# Design review: a minibinder against a Turicibacter PepSY protein

The target was a PepSY domain-containing protein from Turicibacter.

Target sequence: MNKHEKYRHYLLIGGALLALTACSNTKSSTTTQTPTNNGTVNETGTTQVKGGDMPIEDILIQARKSIGNGIVTSVDYEVGHPNYYEVDIYVENQKYELQFDALTGEIFKQEQTSENPTILDGVNISIDEAISIAAAQSNGGLVHSIHLQPKEIGVVYEATAIKNNKEQKIEISATDGKVISFEEEVND

Starting binder: MKLKRKEFDVEKLYSIYLNLVESAGIENPFSKEEFEEIAKEFKKVLGDSPNAYDDFISFLAYSFRAGTEGFRETAKKTIEYLKKVLE

All structures and binding outcomes here were computed, and none was checked by experiment.

## Helix 3 and the surface around target Glu57

The first step, Asn51Ile/Ala61Arg, scored below the starting design, which remained the incumbent. Binder Asn51, in a loop, had rested against target Arg64, and Ala61 in helix 3 against target Glu57 and Ser132. The variant could not be placed reliably. Arginine may have crowded a small site, but the paired swaps left the cause open.

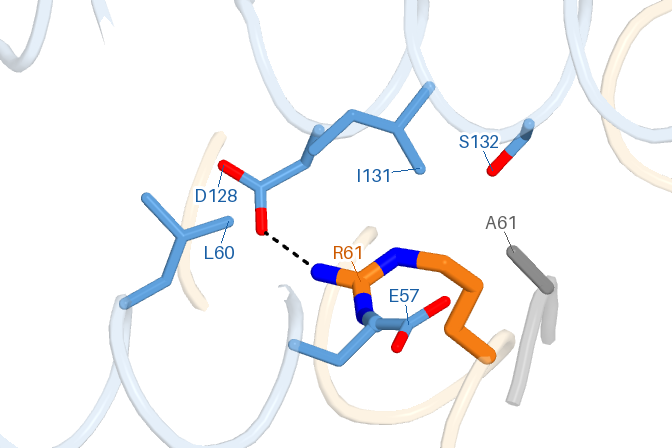
Ala61Arg is shown near target Glu57, Ile131 and Ser132, with the old side chain gray, the new one orange and target residues blue. Throughout, dashed lines are the polar contacts of just the one model drawn; the text goes by what most predictions agree on, which may be fewer bonds.

Tyr62His scored about level with the incumbent and was not kept. The tyrosine had lain against target Pro55 and Glu57. With the smaller, more polar histidine, the binding mode was uncertain, so contacts could not explain the tie.

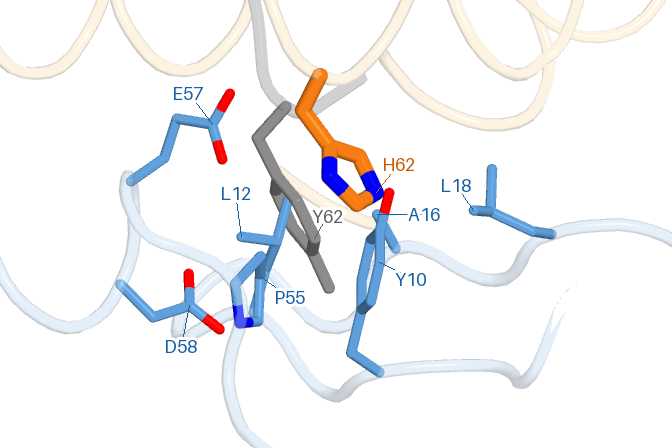
Tyr62His is shown with target Pro55, Glu57 and Asp58.

## Helix 4 and the N-terminal loop

Tyr81Phe was predicted to boost binding and became the incumbent. The binder shifted, and this helix 4 ring moved from target Leu20 to Ile61 and Gln62. Removing the hydroxyl plausibly suited the nonpolar Ile61 side chain. The gain came although binder Lys6 lost contacts with target Asn124 and Glu129, and binder Leu20 left target Ser132.

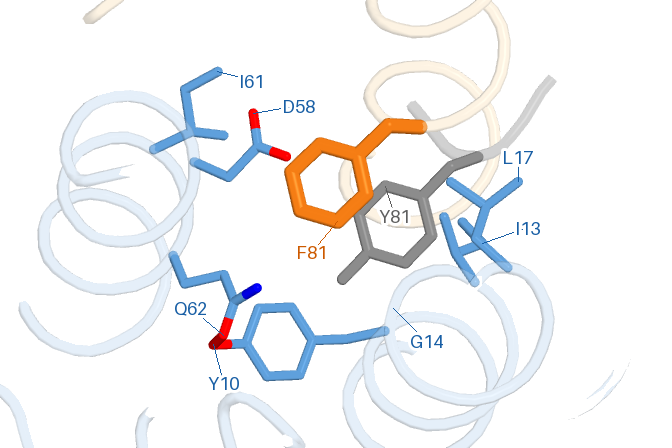
Tyr81Phe appears with target Asp58, Ile61 and Gln62.

Leu3Glu was expected to reduce affinity and was dropped. This loop leucine had nestled against target Val123, Asn124 and Ser126, and the variant had no dependable placement. A carboxylate was probably a poor substitute for hydrocarbon there, since burying charge costs hydration.

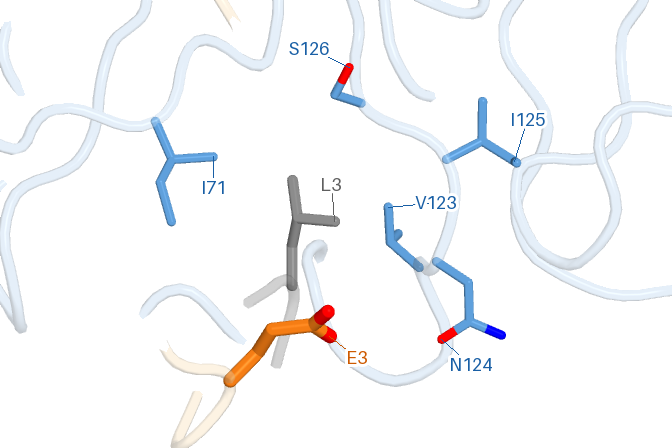
Leu3Glu is overlaid on the earlier pose beside target Val123, Asn124 and Ser126.

Asp55Met/Phe81Tyr was inferior by the score. In helix 3, Asp55 had touched target Ile61 and formed a salt bridge with Arg64, while binder Phe81 had covered target Ile61 and Gln62. No clear binding mode emerged. Undoing the earlier gain at position 81 could have been enough, leaving methionine's effect unknown.

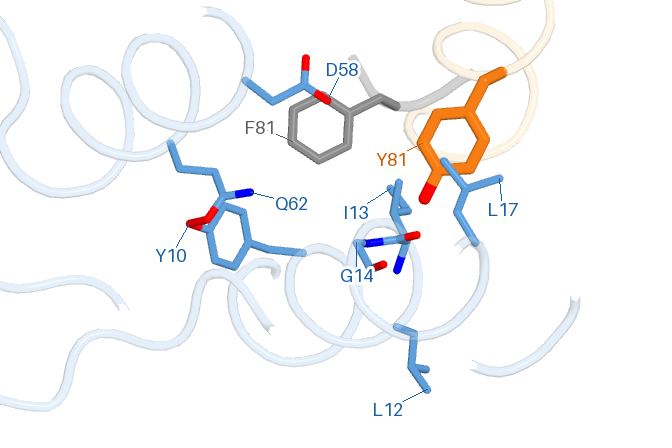
Phe81Tyr is overlaid on the earlier pose near target Asp58 and Gln62.

Met1Trp/Val85Gln scored far below the incumbent. Binder Met1 had shared a backbone hydrogen bond with target Gly122, and Val85 in helix 4 had leaned on target Lys65. The variant's position was unresolved, and either the bulky indole or the polar amide could have been responsible.

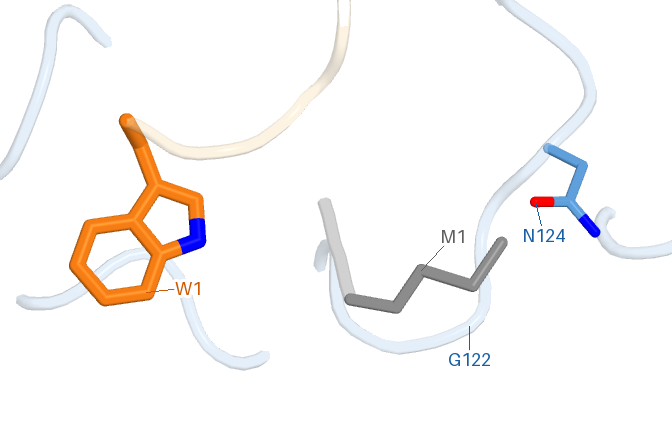
Met1Trp is superimposed on the earlier pose with target Gly122 and Asn124.

Val85Met alone was predicted to diminish binding, and valine stayed. The contact with target Lys65 gave way to an uncertain complex. Both replacements tried here were longer and more flexible, suggesting that compact valine fitted better against the lysine.

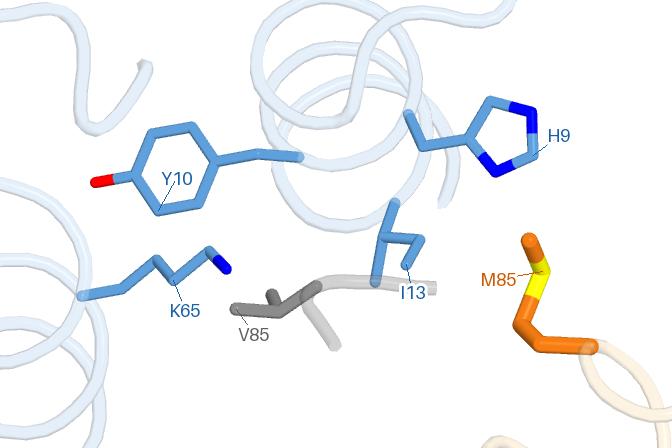
Val85Met is superimposed on the earlier pose beside target Lys65.

## Helix 3 at target Ile61 and Arg64

Ser58Phe was expected to reduce affinity sharply. The serine had sat against target Glu57 and Ile61 while hydrogen bonding to Arg64 and Asp128. A phenyl ring cannot make those bonds and needs much more room, which may explain why no convincing complex was found.

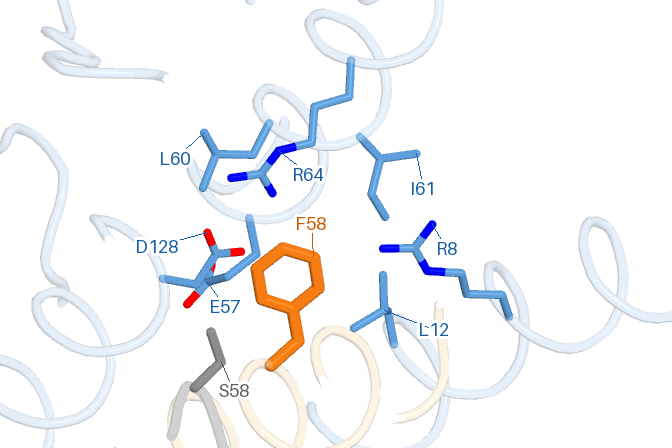
Ser58Phe is shown among target Glu57, Ile61, Arg64 and Asp128.

Asn28Glu/Asp55Tyr scored above the incumbent, and both swaps were carried forward. Loop position 28 had no persistent target contact before or after. Tyr55 gave up the salt bridge to target Arg64 and lay against both Arg64 and Ile61, a pairing that suits a broad aromatic face. The binder shifted, bringing its Lys6 onto target Glu129 and its Leu20 onto target Ser132 and Ala136. Neither swap was tested alone, so the credit belonged to the pair.

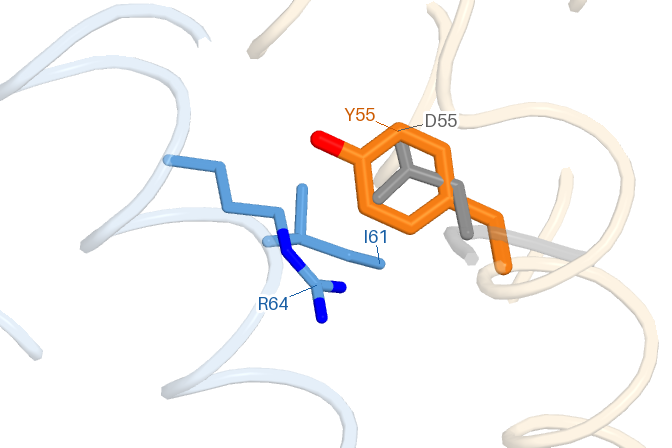
Asp55Tyr appears with target Ile61 and Arg64.

## Along the target helix from Asp128 to Gln137

By the score, Leu20Phe was inferior. The binder's helix 1 leucine had met target Ser132 and Ala136, whereas phenylalanine held no lasting contact. The pose moved and binder Ala61 lost target Ile131, suggesting that the larger, rigid ring fitted this surface poorly.

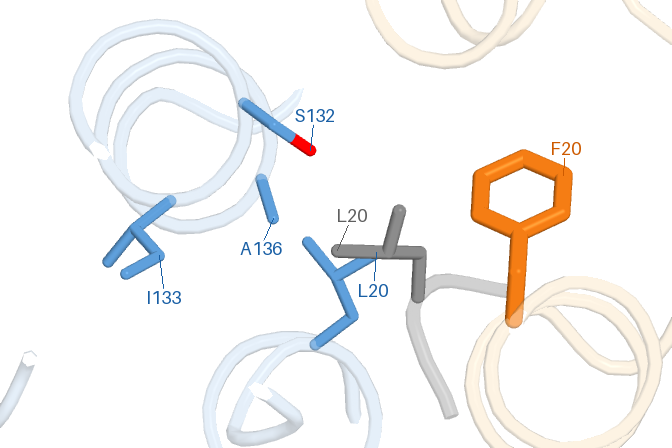
The binder's Leu20Phe is shown with target Ser132, Ile133 and Ala136.

Ser58Tyr was predicted to diminish binding greatly. In this incumbent, serine had touched target Glu57 and hydrogen bonded to Asp128, and the variant could not be positioned with confidence. Tyrosine suffered a large loss as phenylalanine had, despite offering a hydroxyl, which pointed to bulk as the likely problem.

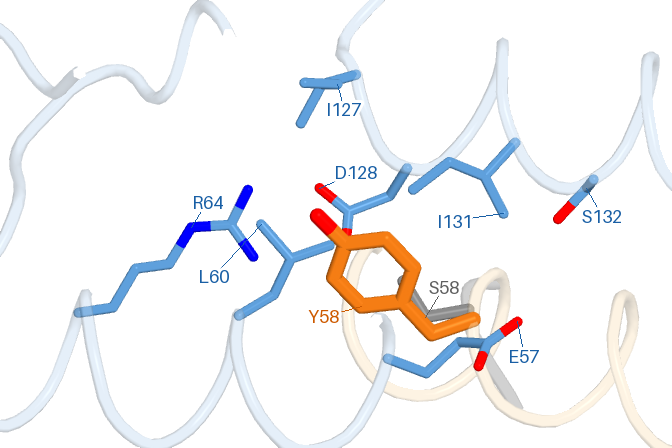
Ser58Tyr is overlaid on the earlier pose near target Glu57, Arg64 and Asp128.

Tyr53Glu also scored far below the incumbent. This helix 3 tyrosine had both rested on and hydrogen bonded to target Glu129. The variant lacked a reliable pose, plausibly because it removed the ring and its hydrogen bond donor while setting one negative charge against another.

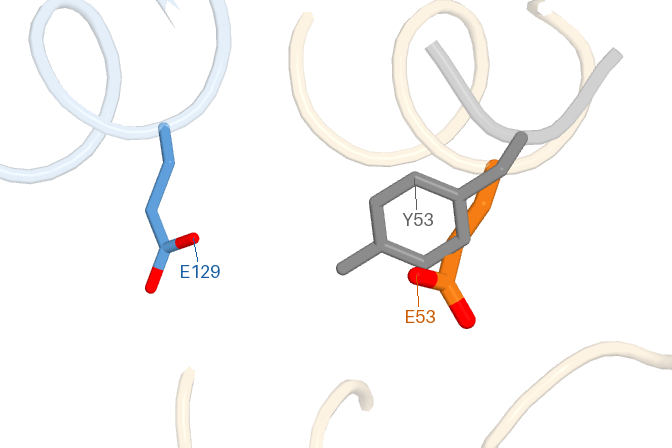
Tyr53Glu is shown with target Glu129.

Ala61Leu proved far inferior by the score. Alanine's methyl group had fitted against target Ile131 and Ser132, and leucine left the placement in doubt. A shortage of space would account for this and would also agree with the earlier variant carrying arginine here.

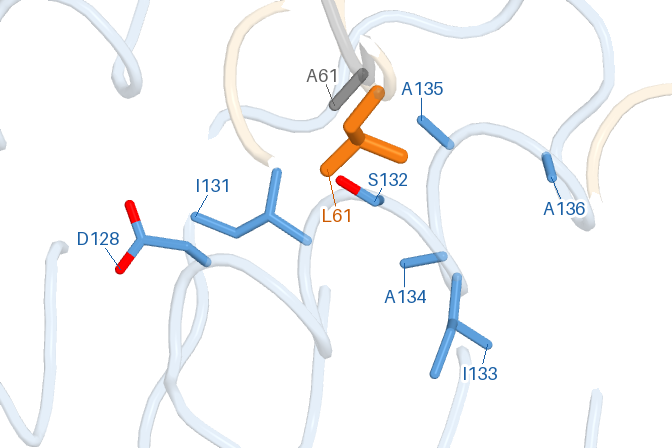
Ala61Leu is superimposed on the earlier pose beside target Ile131 and Ser132.

Ile57Met was expected to enhance affinity greatly and became the incumbent. Like isoleucine, methionine lay against target Asp128 and Glu129, although a backbone hydrogen bond to Ser132 disappeared. Elsewhere, binder Asp54 gained packing with target Arg64, binder Tyr62 a backbone hydrogen bond with target Glu57, and binder Phe64 contact with target Ala136. Binder Leu20 and Tyr62 lost target Ser132 and Pro55, respectively. Unbranched, helix-friendly methionine may have let helix 3 settle better, but its own contacts did not explain the size of the gain.

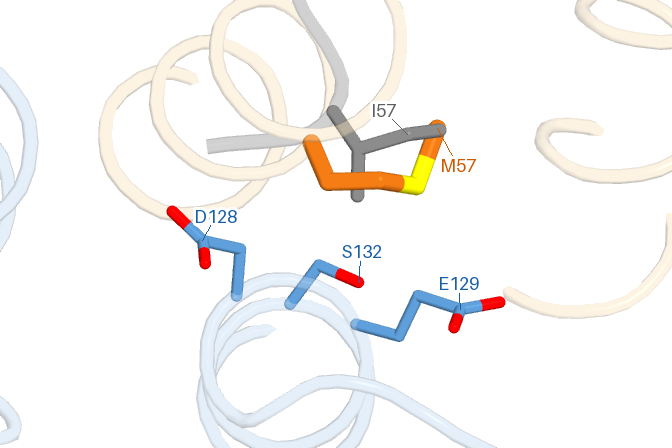
Ile57Met appears with target Asp128, Glu129 and Ser132.

## Around target Asn139 and Leu142

Ser23Val/Ile26Arg was predicted to diminish binding severely. Ser23 in binder helix 1 had hydrogen bonded to target Gln137, and Ile26 in the following loop had touched target Asn139. No trustworthy arrangement emerged. The step removed a hydroxyl and added a long charged side chain, and those effects could not be separated.

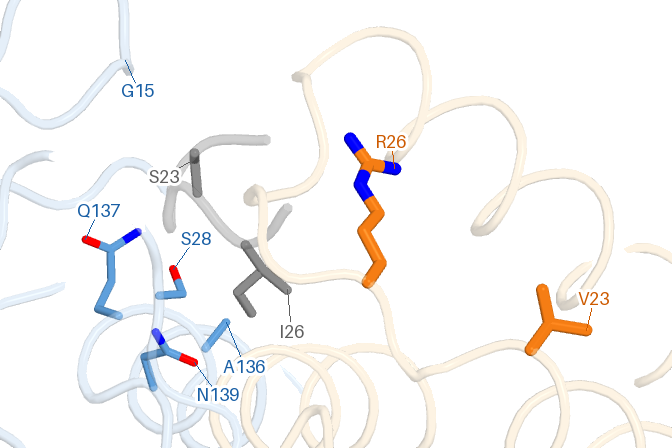
Ser23Val/Ile26Arg is overlaid on the earlier pose near target Ala136, Gln137 and Asn139.

Arg65Tyr left predicted affinity about unchanged, so the incumbent stood. Tyrosine kept this helix 3 position against target Gly141 and Leu142 but lost the salt bridge to Glu57. Binder Asp54 also lost target Arg64, and binder Ala61 lost target Glu57. New packing may have compensated, with binder Ser58 on target Asp128 and binder Tyr62 on target Pro55 and Leu142.

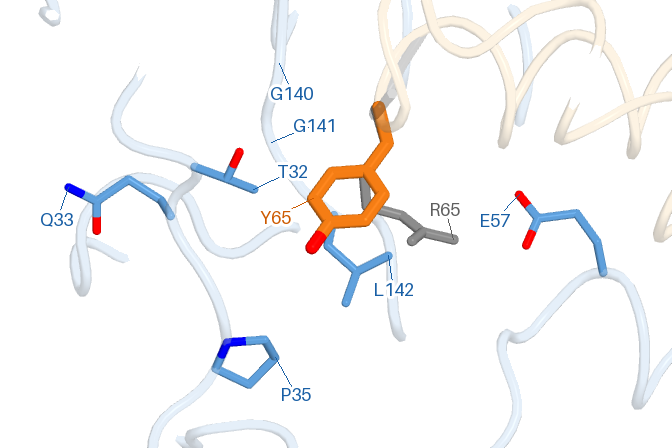
Arg65Tyr is shown with target Glu57, Gly141 and Leu142.

## The whole interface

The best design carried Asn28Glu/Asp55Tyr/Ile57Met/Tyr81Phe. It scored far above the start, and its interface was predicted with confidence.

Final binder: MKLKRKEFDVEKLYSIYLNLVESAGIEEPFSKEEFEEIAKEFKKVLGDSPNAYDYFMSFLAYSFRAGTEGFRETAKKTIEFLKKVLE

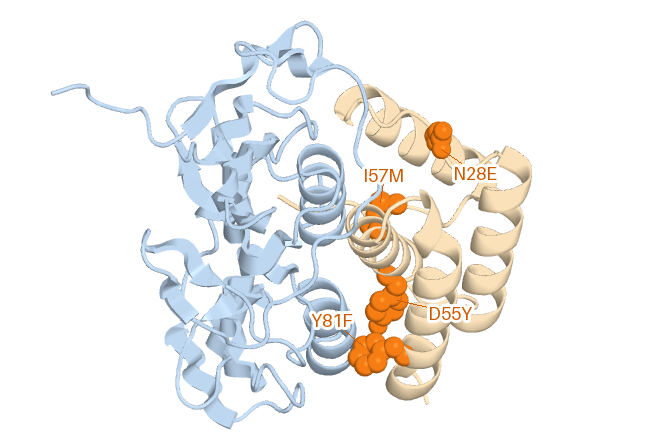
The final complex is shown with the target pale blue, the binder pale orange and the side chains changed from the start as orange spheres.

The predictions favored an interface built on binder helix 3, spanning the target helices that begin at Glu57 and Asp128. They preferred tyrosine at binder position 53 to hydrogen bond with target Glu129, flexible methionine at 57, small polar serine at 58 to meet target Asp128, and alanine at 61 against target Ile131 and Ser132. At binder position 65, arginine and tyrosine served about equally, and both reached target Leu142.

Around target Ile61, the favored design gathered aromatic and nonpolar side chains: binder Tyr55, Phe81, Leu82 and Val85. Phenylalanine at 81 had support from a single swap, whereas Tyr55 arrived only alongside Glu28. At the edges, the predictions favored keeping binder Leu3 and Leu20, along with the Ser23 and Ile26 pair.

The changes to avoid, by these predictions, were bulk at binder positions 58 and 61, negative charge at 3 and 53, phenylalanine at 20 and longer side chains at 85.